Q: How does a small protein grip a site that mixes exposed backbone, hydrophobic side chains and a helix carrying both kinds of charge? That is the problem posed by this target, a colicin transporter from Enterobacteriaceae, or possibly one domain of it.

The target sequence is: MKLSPKAAIEVCEEATRRGIFISVIEAGYWHNPGFQTDMHHRWDSKTRLEREGNFKKNNELAIENIDEDTSEGYTAFIITIVNI

The starting minibinder, 93 residues long, is: MKVEILDIYEVDEDGRYLSAVVKVGDFILEIIIDVKNAKKFYIGDYDGNYIDPEDAVELFKAMIAVKDKLVGGKTSYKSLQEFKGKVLEVDVD

Backbone model:
């Protein structure tokens, strides 16, 4: 799913409600039409938090990444998840 | 909610990553499943839709429910092919 910034945040919040880890976030641009990926702007889940089962903290960091990337002008996000 | 399994295919030559192409309302999405780590899956758009907040959480819930119906004890190309062309009823609550 190519998600708007707000949609990406809401997906992260729903993942937390379900006990699901956000694993990867890839930032890019939606040019209407067309998605342009920035292969150098990728966020990965924290290995320590995955080992501890701390999806709440991990997904908080994912949201912080989305907010930071949004402030830098990224308009679209692709999210990969790990289901517990 | 009703979802339709349009296609199942192997993403890579080794068959480690499998794709299920899924129609949910007006959206065509895909689920990529790592058969070596069935706890991991990727939800992509198949036809290039940009997803706004009003649709995103419901689509996410639907795709999780679809993944849970597709992924069992033995997840393989053969097992997923049994779903091709089927309409599934999923709970998004």
């Amino acid at each position: 799913m190519k998600l708007s910034p707000k949609a990406a945040i809401e997906v992260c919040e729903e993942a937390t409600r379900r006990g699901i880890f956000i694993s990867v976030i890839e930032a890019g641009y939606w040019h209407n039409p067309g998605f342009q990926t920035d292969m150098h702007h990728r966020w990965d889940s924290k290995t320590r938090l995955e080992r501890e089962g701390n999806f709440k903290k991990n997904n908080e960091l994912a949201i912080e990444n989305i907010d930071e990337d949004t402030s830098e002008g990224y308009t679209a996000f692709i999210i990969t998840i790990v289901n517990i | 909610m009703k979802v339709e399994i349009l296609d199942i295919y192997e993403v890579d030559e080794d068959g480690r990553y499998l794709s299920a192409v899924v129609k949910v309302g007006d959206f065509i999405l895909e689920i990529i499943i790592d058969v070596k780590n069935a706890k991991k899956f990727y939800i992509g758009d198949y036809d290039g839709n940009y997803i706004d907040p009003e649709d995103a959480v419901e689509l996410f819930k639907a795709m999780i429910a679809v993944k849970d119906k597709l992924v069992g004890g033995k997840t393989s190309y053969k097992s997923l092919q049994e779903f091709k062309g089927k309409v599934l009823e999923v709970d998004v609550d």

A: Backbone needs hydrogen-bond partners, hydrophobic groups need cover, and charges need compatible neighbours. All structures and outcomes here are computed predictions, not measurements. Each variant is compared with the parent sequence, the best design so far, and succeeds it only if predicted to be better.

Q: What do P53A and D93N do together?

A: Predicted binding is improved, and both enter the parent sequence. In the binder's first helix, Ala53 meets target Lys6 and Ala7 as proline does. At the binder's end, Asn93 makes a backbone hydrogen bond to target Arg18, which aspartate only grazes. Binder Asp52 also gains a hydrogen bond to target Ser4. These bonds may explain the gain, but neither replacement can be credited alone.

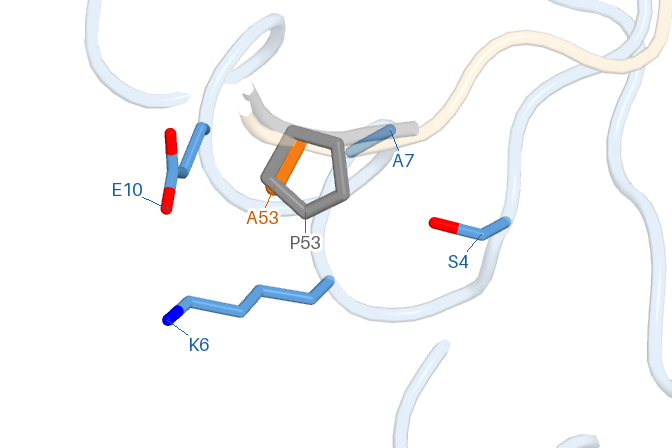
P53A beside target Ser4, Lys6, Ala7 and Glu10, with the old side chain gray, the new one orange and target residues blue. In every panel, a dashed line is a polar contact in that particular model; the text follows the consensus of the predictions, so the two can differ.

Q: How about K40P, Y42A and A53P?

A: They are expected to hurt. In the binder's fourth strand, position 40 shifts from target Val82 to Ile84, and Ala42 loses tyrosine's contact with target Ile78. Backbone bonds to target Met1 and Asn83 disappear, while position 53 keeps its partners. Proline lacks an amide hydrogen and may distort the strand, though its effect is not isolated.

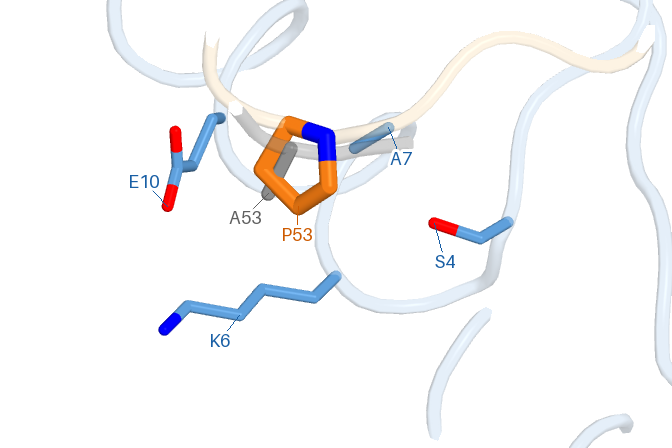
A53P beside target Ser4, Lys6, Ala7 and Glu10.

Q: And G48N alone?

A: Predicted binding is essentially unchanged. In this binder loop, glycine skims target Trp30, and asparagine only brushes Trp30 and Pro33, apparently adding little.

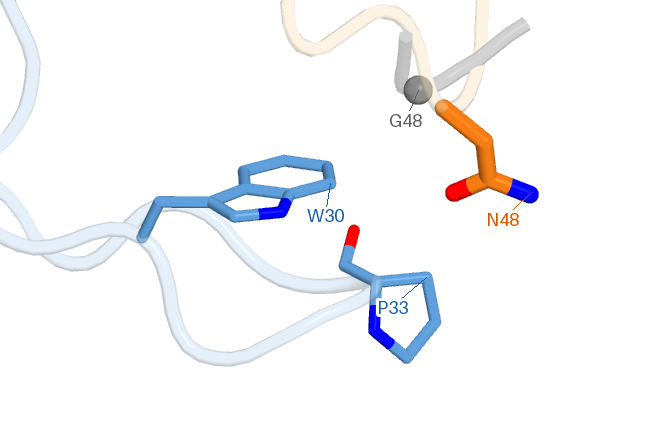
G48N with target Trp30 and Pro33.

Q: What happens with F41K, N49L and Y50V?

A: The set is predicted to be damaging. Lys41 loses phenylalanine's packing and backbone bond with target Ile81. Val50 still reaches target Ser4 and Trp30 and adds Lys2 and Leu3, but gives up tyrosine's contact with Ala76 and hydrogen bond to the Thr75 backbone. Binder position 49 stays peripheral, so the losses at 41 and 50 are the likelier causes.

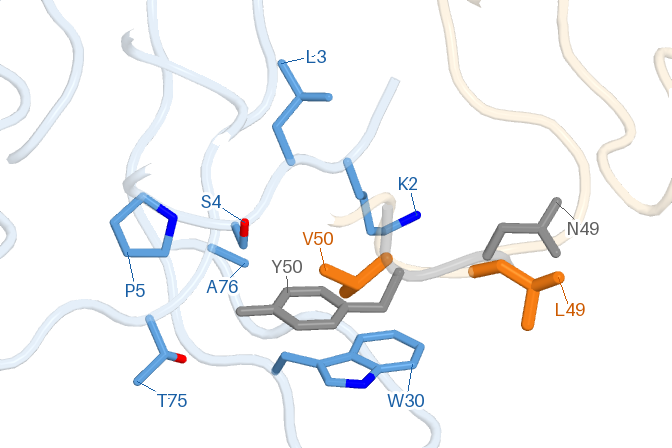
Y50V and N49L near target Lys2, Ser4, Trp30, Thr75 and Ala76.

Q: What does I51V do?

A: It is predicted to be tolerated, without a gain. Though a carbon smaller, valine preserves this loop's contacts with target Met1 and Leu3 and its backbone bonds to Lys2 and Ser4.

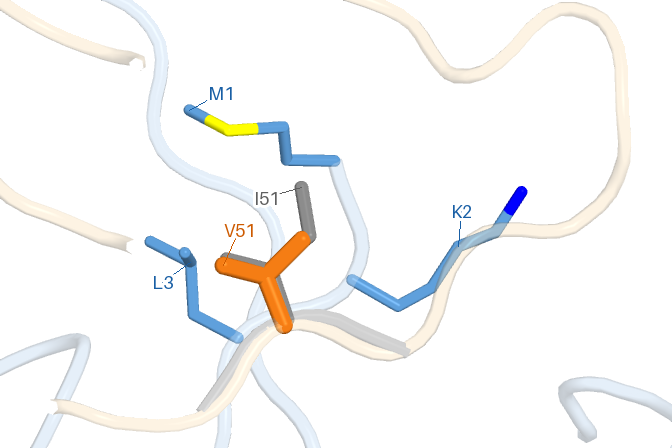
I51V with target Met1, Lys2 and Leu3.

Q: And Y42R?

A: This leaves predicted binding about the same. Arginine lies against target Ile78, as tyrosine does, and adds a salt bridge to target Glu26. The cost of stripping water from the charges may offset their attraction.

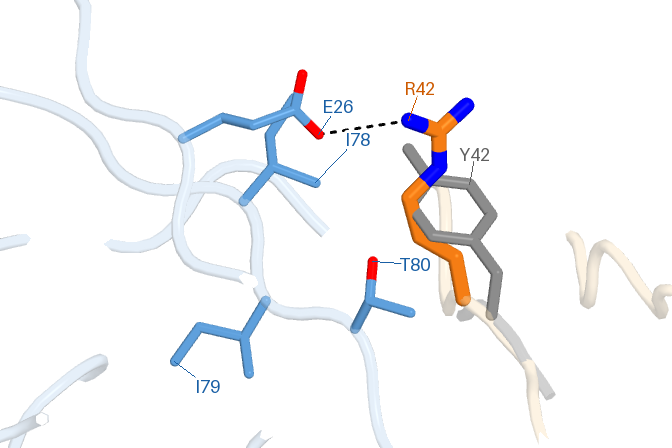
Y42R with target Glu26, Ile78, Ile79 and Thr80.

Q: Suppose I51V comes with V92I?

A: The pair is expected to make little difference. Val51 again keeps isoleucine's contacts, and binder position 92 goes from a faint touch on target Arg18 to a backbone hydrogen bond. The backbone bond with target Met1 passes from binder Ile43 to Gly44.

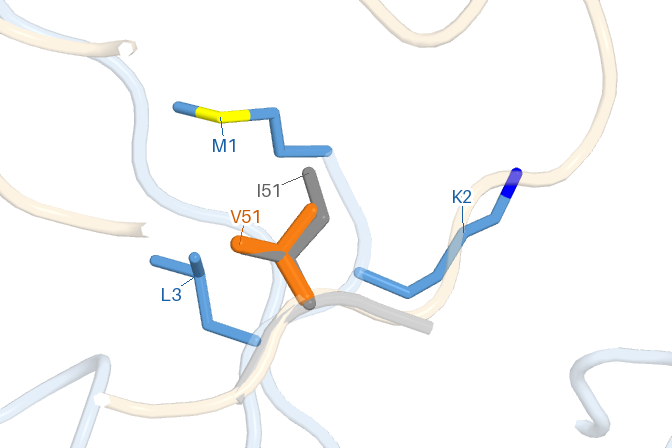
I51V beside target Met1, Lys2 and Leu3.

Q: What about F41V?

A: Predicted binding is effectively unchanged. Valine loses phenylalanine's backbone bond and most of its contact with target Ile81, but binder Ile43 now reaches that residue, perhaps compensating.

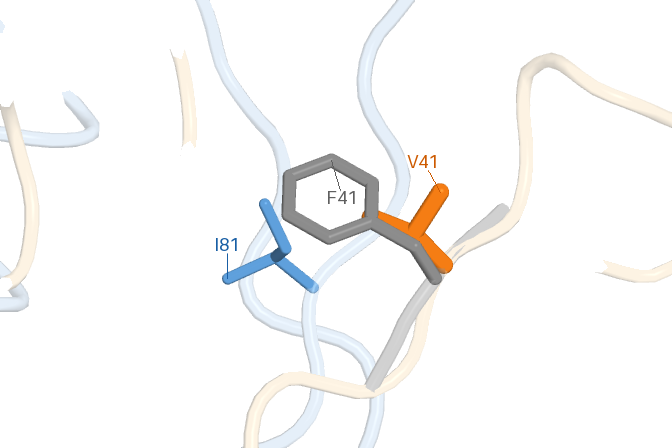
F41V with target Ile81.

Q: How do Y42W, I51L and K61E fare?

A: Together they are predicted to be neutral. Position 42 moves from target Ile78 to Val82, and Leu51 keeps its backbone bonds but leaves target Met1. Binder Lys61 lies against target Glu14 and Arg18; glutamate there forms a salt bridge with Arg18 but sits near Glu14, seemingly trading one repulsion for another.

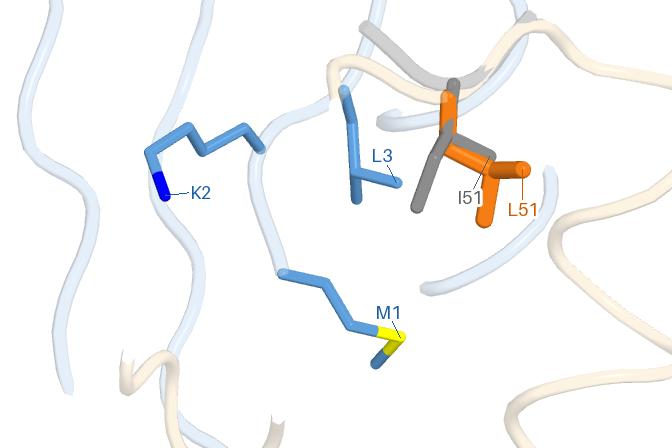
I51L with target Met1, Lys2 and Leu3.

Q: And F41V, I43L and K61R?

A: Predicted binding stays roughly level. Val41 holds both the packing and the backbone bond with target Ile81. Leu43 keeps its backbone bond to target Met1 while its packing shifts from Met1 to Ile81. Arg61 forms a salt bridge with target Glu14 but remains near the positive Arg18.

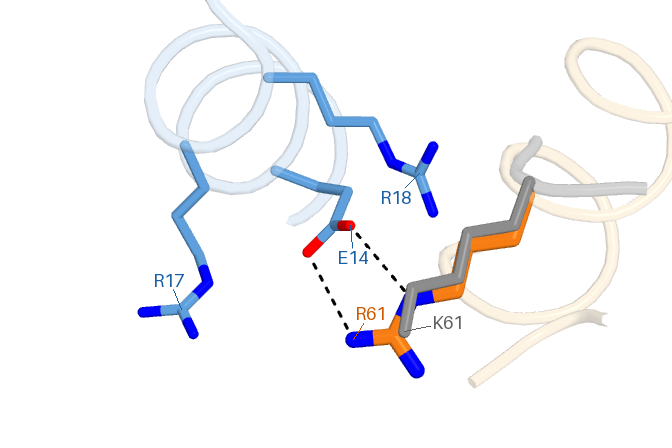
K61R with target Glu14, Arg17 and Arg18.

Q: What comes of K39I, K40M and I51T?

A: They are predicted to be tolerated, with no benefit. Ile39 touches target Asn83 without lysine's backbone bond, and position 40 moves from target Val82 to Ile84. Thr51 loses target Met1 but keeps Leu3 and the backbone bonds to Lys2 and Ser4. The contacts do not make clear why the losses cost so little.

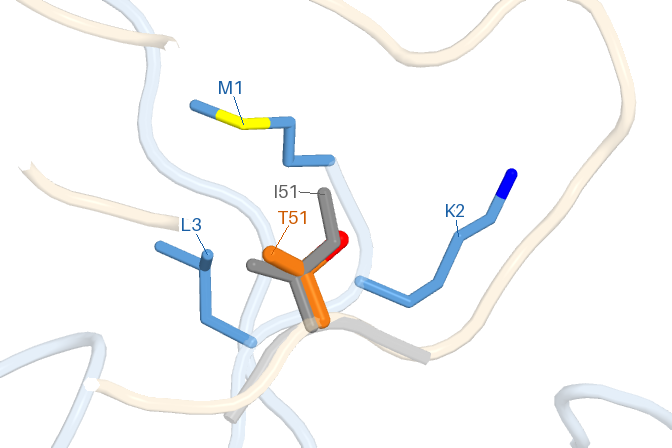
I51T with target Met1, Lys2 and Leu3.

Q: What about D47A with G48N?

A: No real change in binding is predicted. Neither residue at binder position 47 has a lasting target contact. Asn48 rests more fully on target Trp30 than glycine does, while binder Tyr42 loses target Ile78.

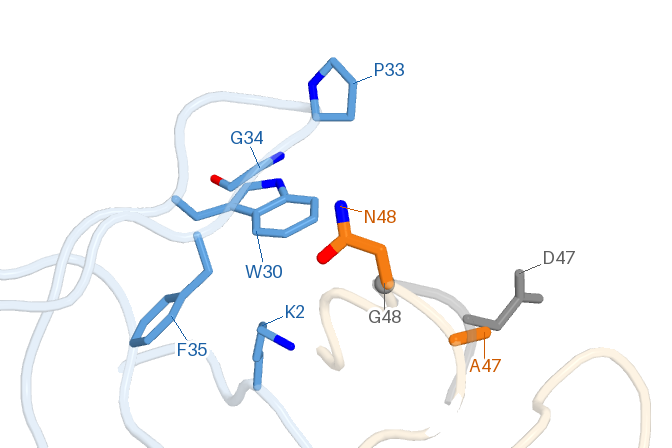
G48N and D47A near target Lys2, Trp30, Pro33, Gly34 and Phe35.

Q: And Y42R, I43L and G48N together?

A: This combination is predicted to be advantageous and becomes the parent sequence. Arg42 keeps target Ile78 and adds the Glu26 salt bridge. Leu43 retains its contacts with target Met1 and gains a backbone bond to Ile79. Asn48 settles on target Trp30 and hydrogen-bonds to Lys2, and binder Gly44 gains a backbone bond with target Met1. Each replacement also appears in a neutral variant, so they may reinforce one another in seating the strand and loop.

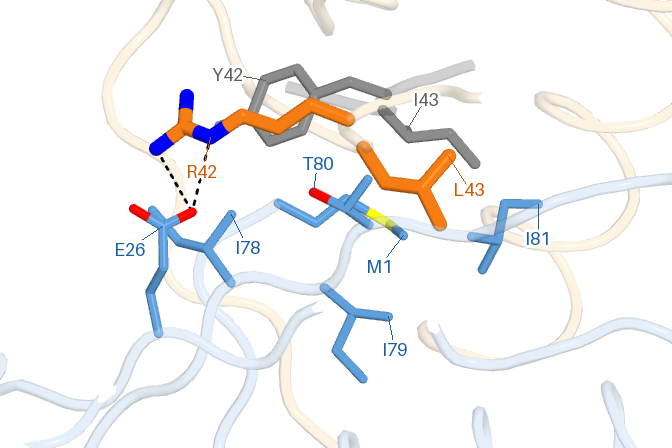
Y42R and I43L with target Met1, Glu26 and Ile78 through Ile81.

Q: What does F41V do in this parent sequence?

A: Here it is expected to help, and it is carried forward. Valine keeps phenylalanine's packing and backbone bond with target Ile81, while binder Phe60 loses contact with that residue, so the contacts do not explain the gain. Valine's branched side chain suits strands, but since the same replacement is neutral earlier, any such benefit seems to depend on its neighbours.

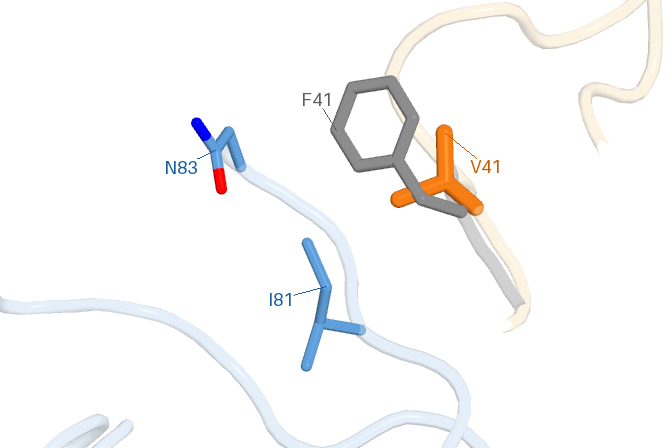
F41V with target Ile81 and Asn83.

Q: How about N49D, A56F and N93A?

A: Predicted binding is sharply reduced, and the binder cannot be placed reliably, so its new contacts are unknown. In the parent sequence, Asn49 is peripheral, Asn93 bonds to target Arg18, and Ala56 in the helix sits against target Ala7. Phenylalanine may be too bulky for that spot, but this is only an inference.

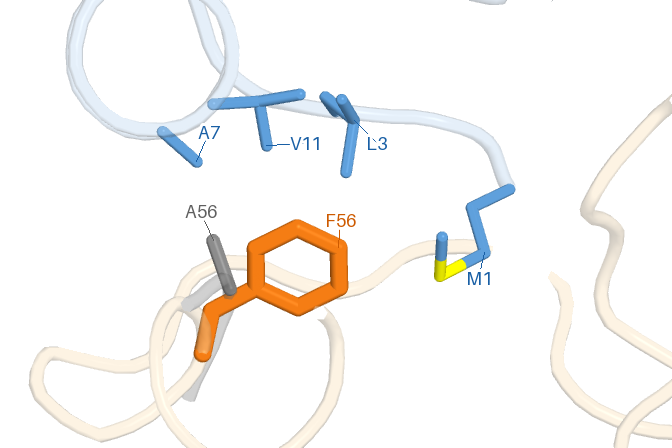
A56F with target Met1, Leu3, Ala7 and Val11.

Q: What happens with K40M, Y50R and I51S?

A: They are expected to hurt badly. Arg50 merely grazes target Lys2 and Trp30, losing tyrosine's packing and its bond to target Thr75. Ser51 keeps target Leu3 but loses Met1 and the backbone bonds to Lys2 and Ser4. Position 40 moves from target Thr80 and Val82 to Ile84, and backbone bonds to target Ile81 and Asn83 vanish. Both loop and strand appear to slip.

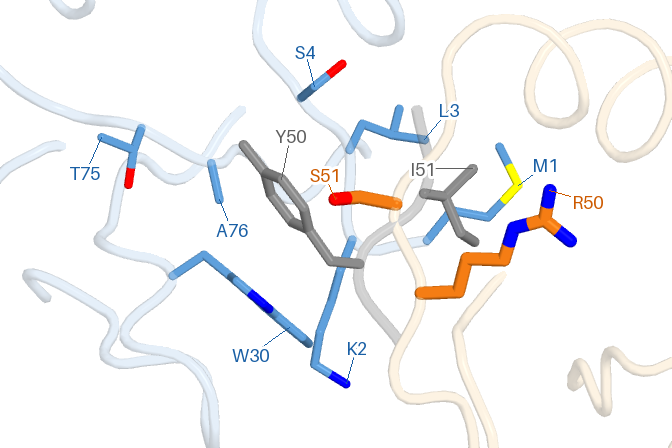
I51S and Y50R with target Met1 through Ser4, Trp30, Thr75 and Ala76.

Q: And K40D, R42Y and M63L?

A: Predicted binding is reduced. Asp40 hydrogen-bonds to target Ser23 but leaves Val82, and Tyr42 gives up the salt bridge with target Glu26 and contact with Thr80. Leu63 touches target Met1 as methionine does, though binder Leu29 no longer does. The lost bridge may contribute, but tyrosine and arginine perform alike in an earlier parent sequence.

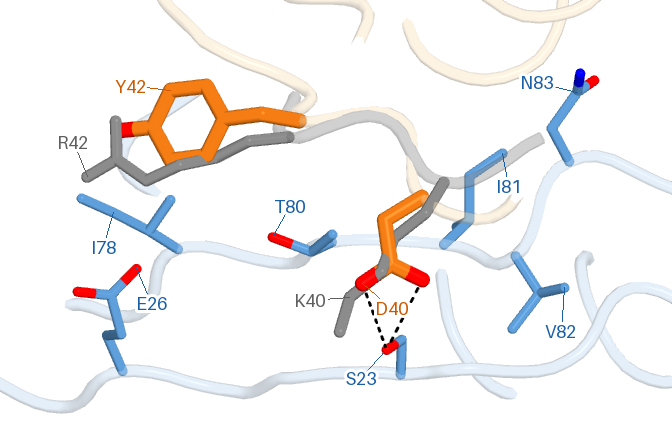
K40D and R42Y near target Ser23, Glu26, Ile78, Thr80 and Val82.

Q: What do R42G and F60I do?

A: The pair is predicted to be severely damaging. Gly42 loses target Glu26 and Ile78 and scarcely reaches Thr80. In the binder's helix, Ile60 keeps target Val11 and Glu14 but not Met1 and Ala15, which the ring also covers. Hydrogen bonds from binder Leu43 to target Ile79 and binder Asn48 to target Lys2 go too. A looser strand and poorer hydrophobic cover could both contribute.

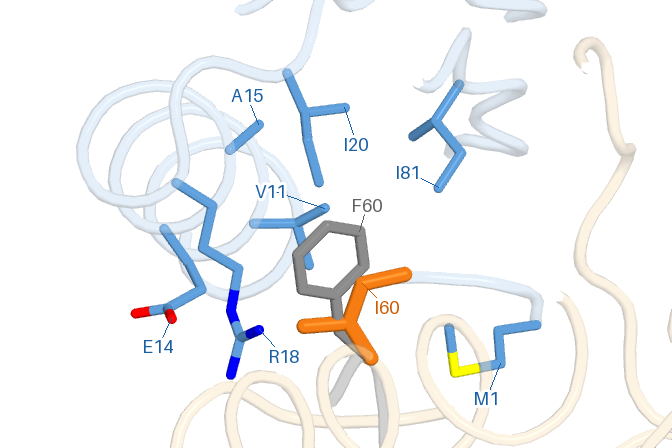
F60I near target Met1, Val11, Glu14 and Ala15.

Q: Which design is best overall?

A: The one carrying F41V, Y42R, I43L, G48N, P53A and D93N. Its predicted binding is greatly improved over the start, and its interface is modelled with confidence.

Its sequence is: MKVEILDIYEVDEDGRYLSAVVKVGDFILEIIIDVKNAKKVRLGDYDNNYIDAEDAVELFKAMIAVKDKLVGGKTSYKSLQEFKGKVLEVDVN

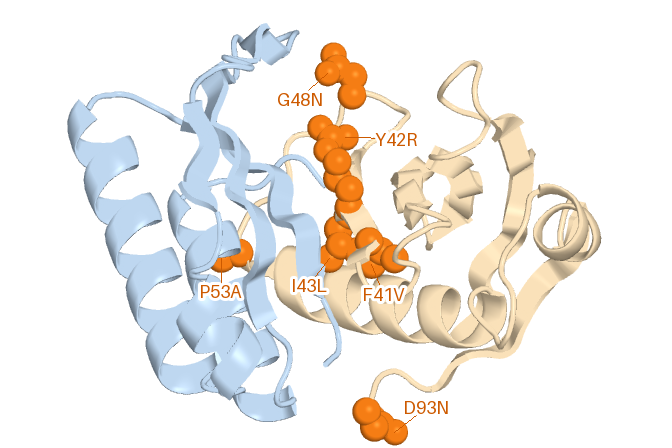
The final complex, with the target pale blue, the binder pale orange and side chains that differ from the start as orange spheres.

Q: So what does this target want from a binder?

A: The predictions favor a binder segment, positions 39 to 44, whose backbone pairs with target Met1, Ile79, Ile81 and Asn83. It does best with hydrophobic Val41 and Leu43, Arg42 reaching target Glu26, and nearby Asn48 meeting target Lys2 and Trp30. These choices pay off in combination.

In the binder's loop, they favor Tyr50, whose ring and hydroxyl suit target Trp30 and the Thr75 backbone, and a residue at 51 that preserves backbone pairing with target Lys2 and Ser4, as isoleucine, valine, leucine and threonine do. The favored helix has small alanines at 53 and 56 and a broad hydrophobic ring at 60. Binder position 61, facing mixed charges, accepts either sign.

They argue against proline or glycine at binder positions 40 and 42 respectively, lysine at 41, bulk at 56, and losing the rings at 50 or 60. Each warning comes from a variant with several replacements, so the individual blame remains uncertain.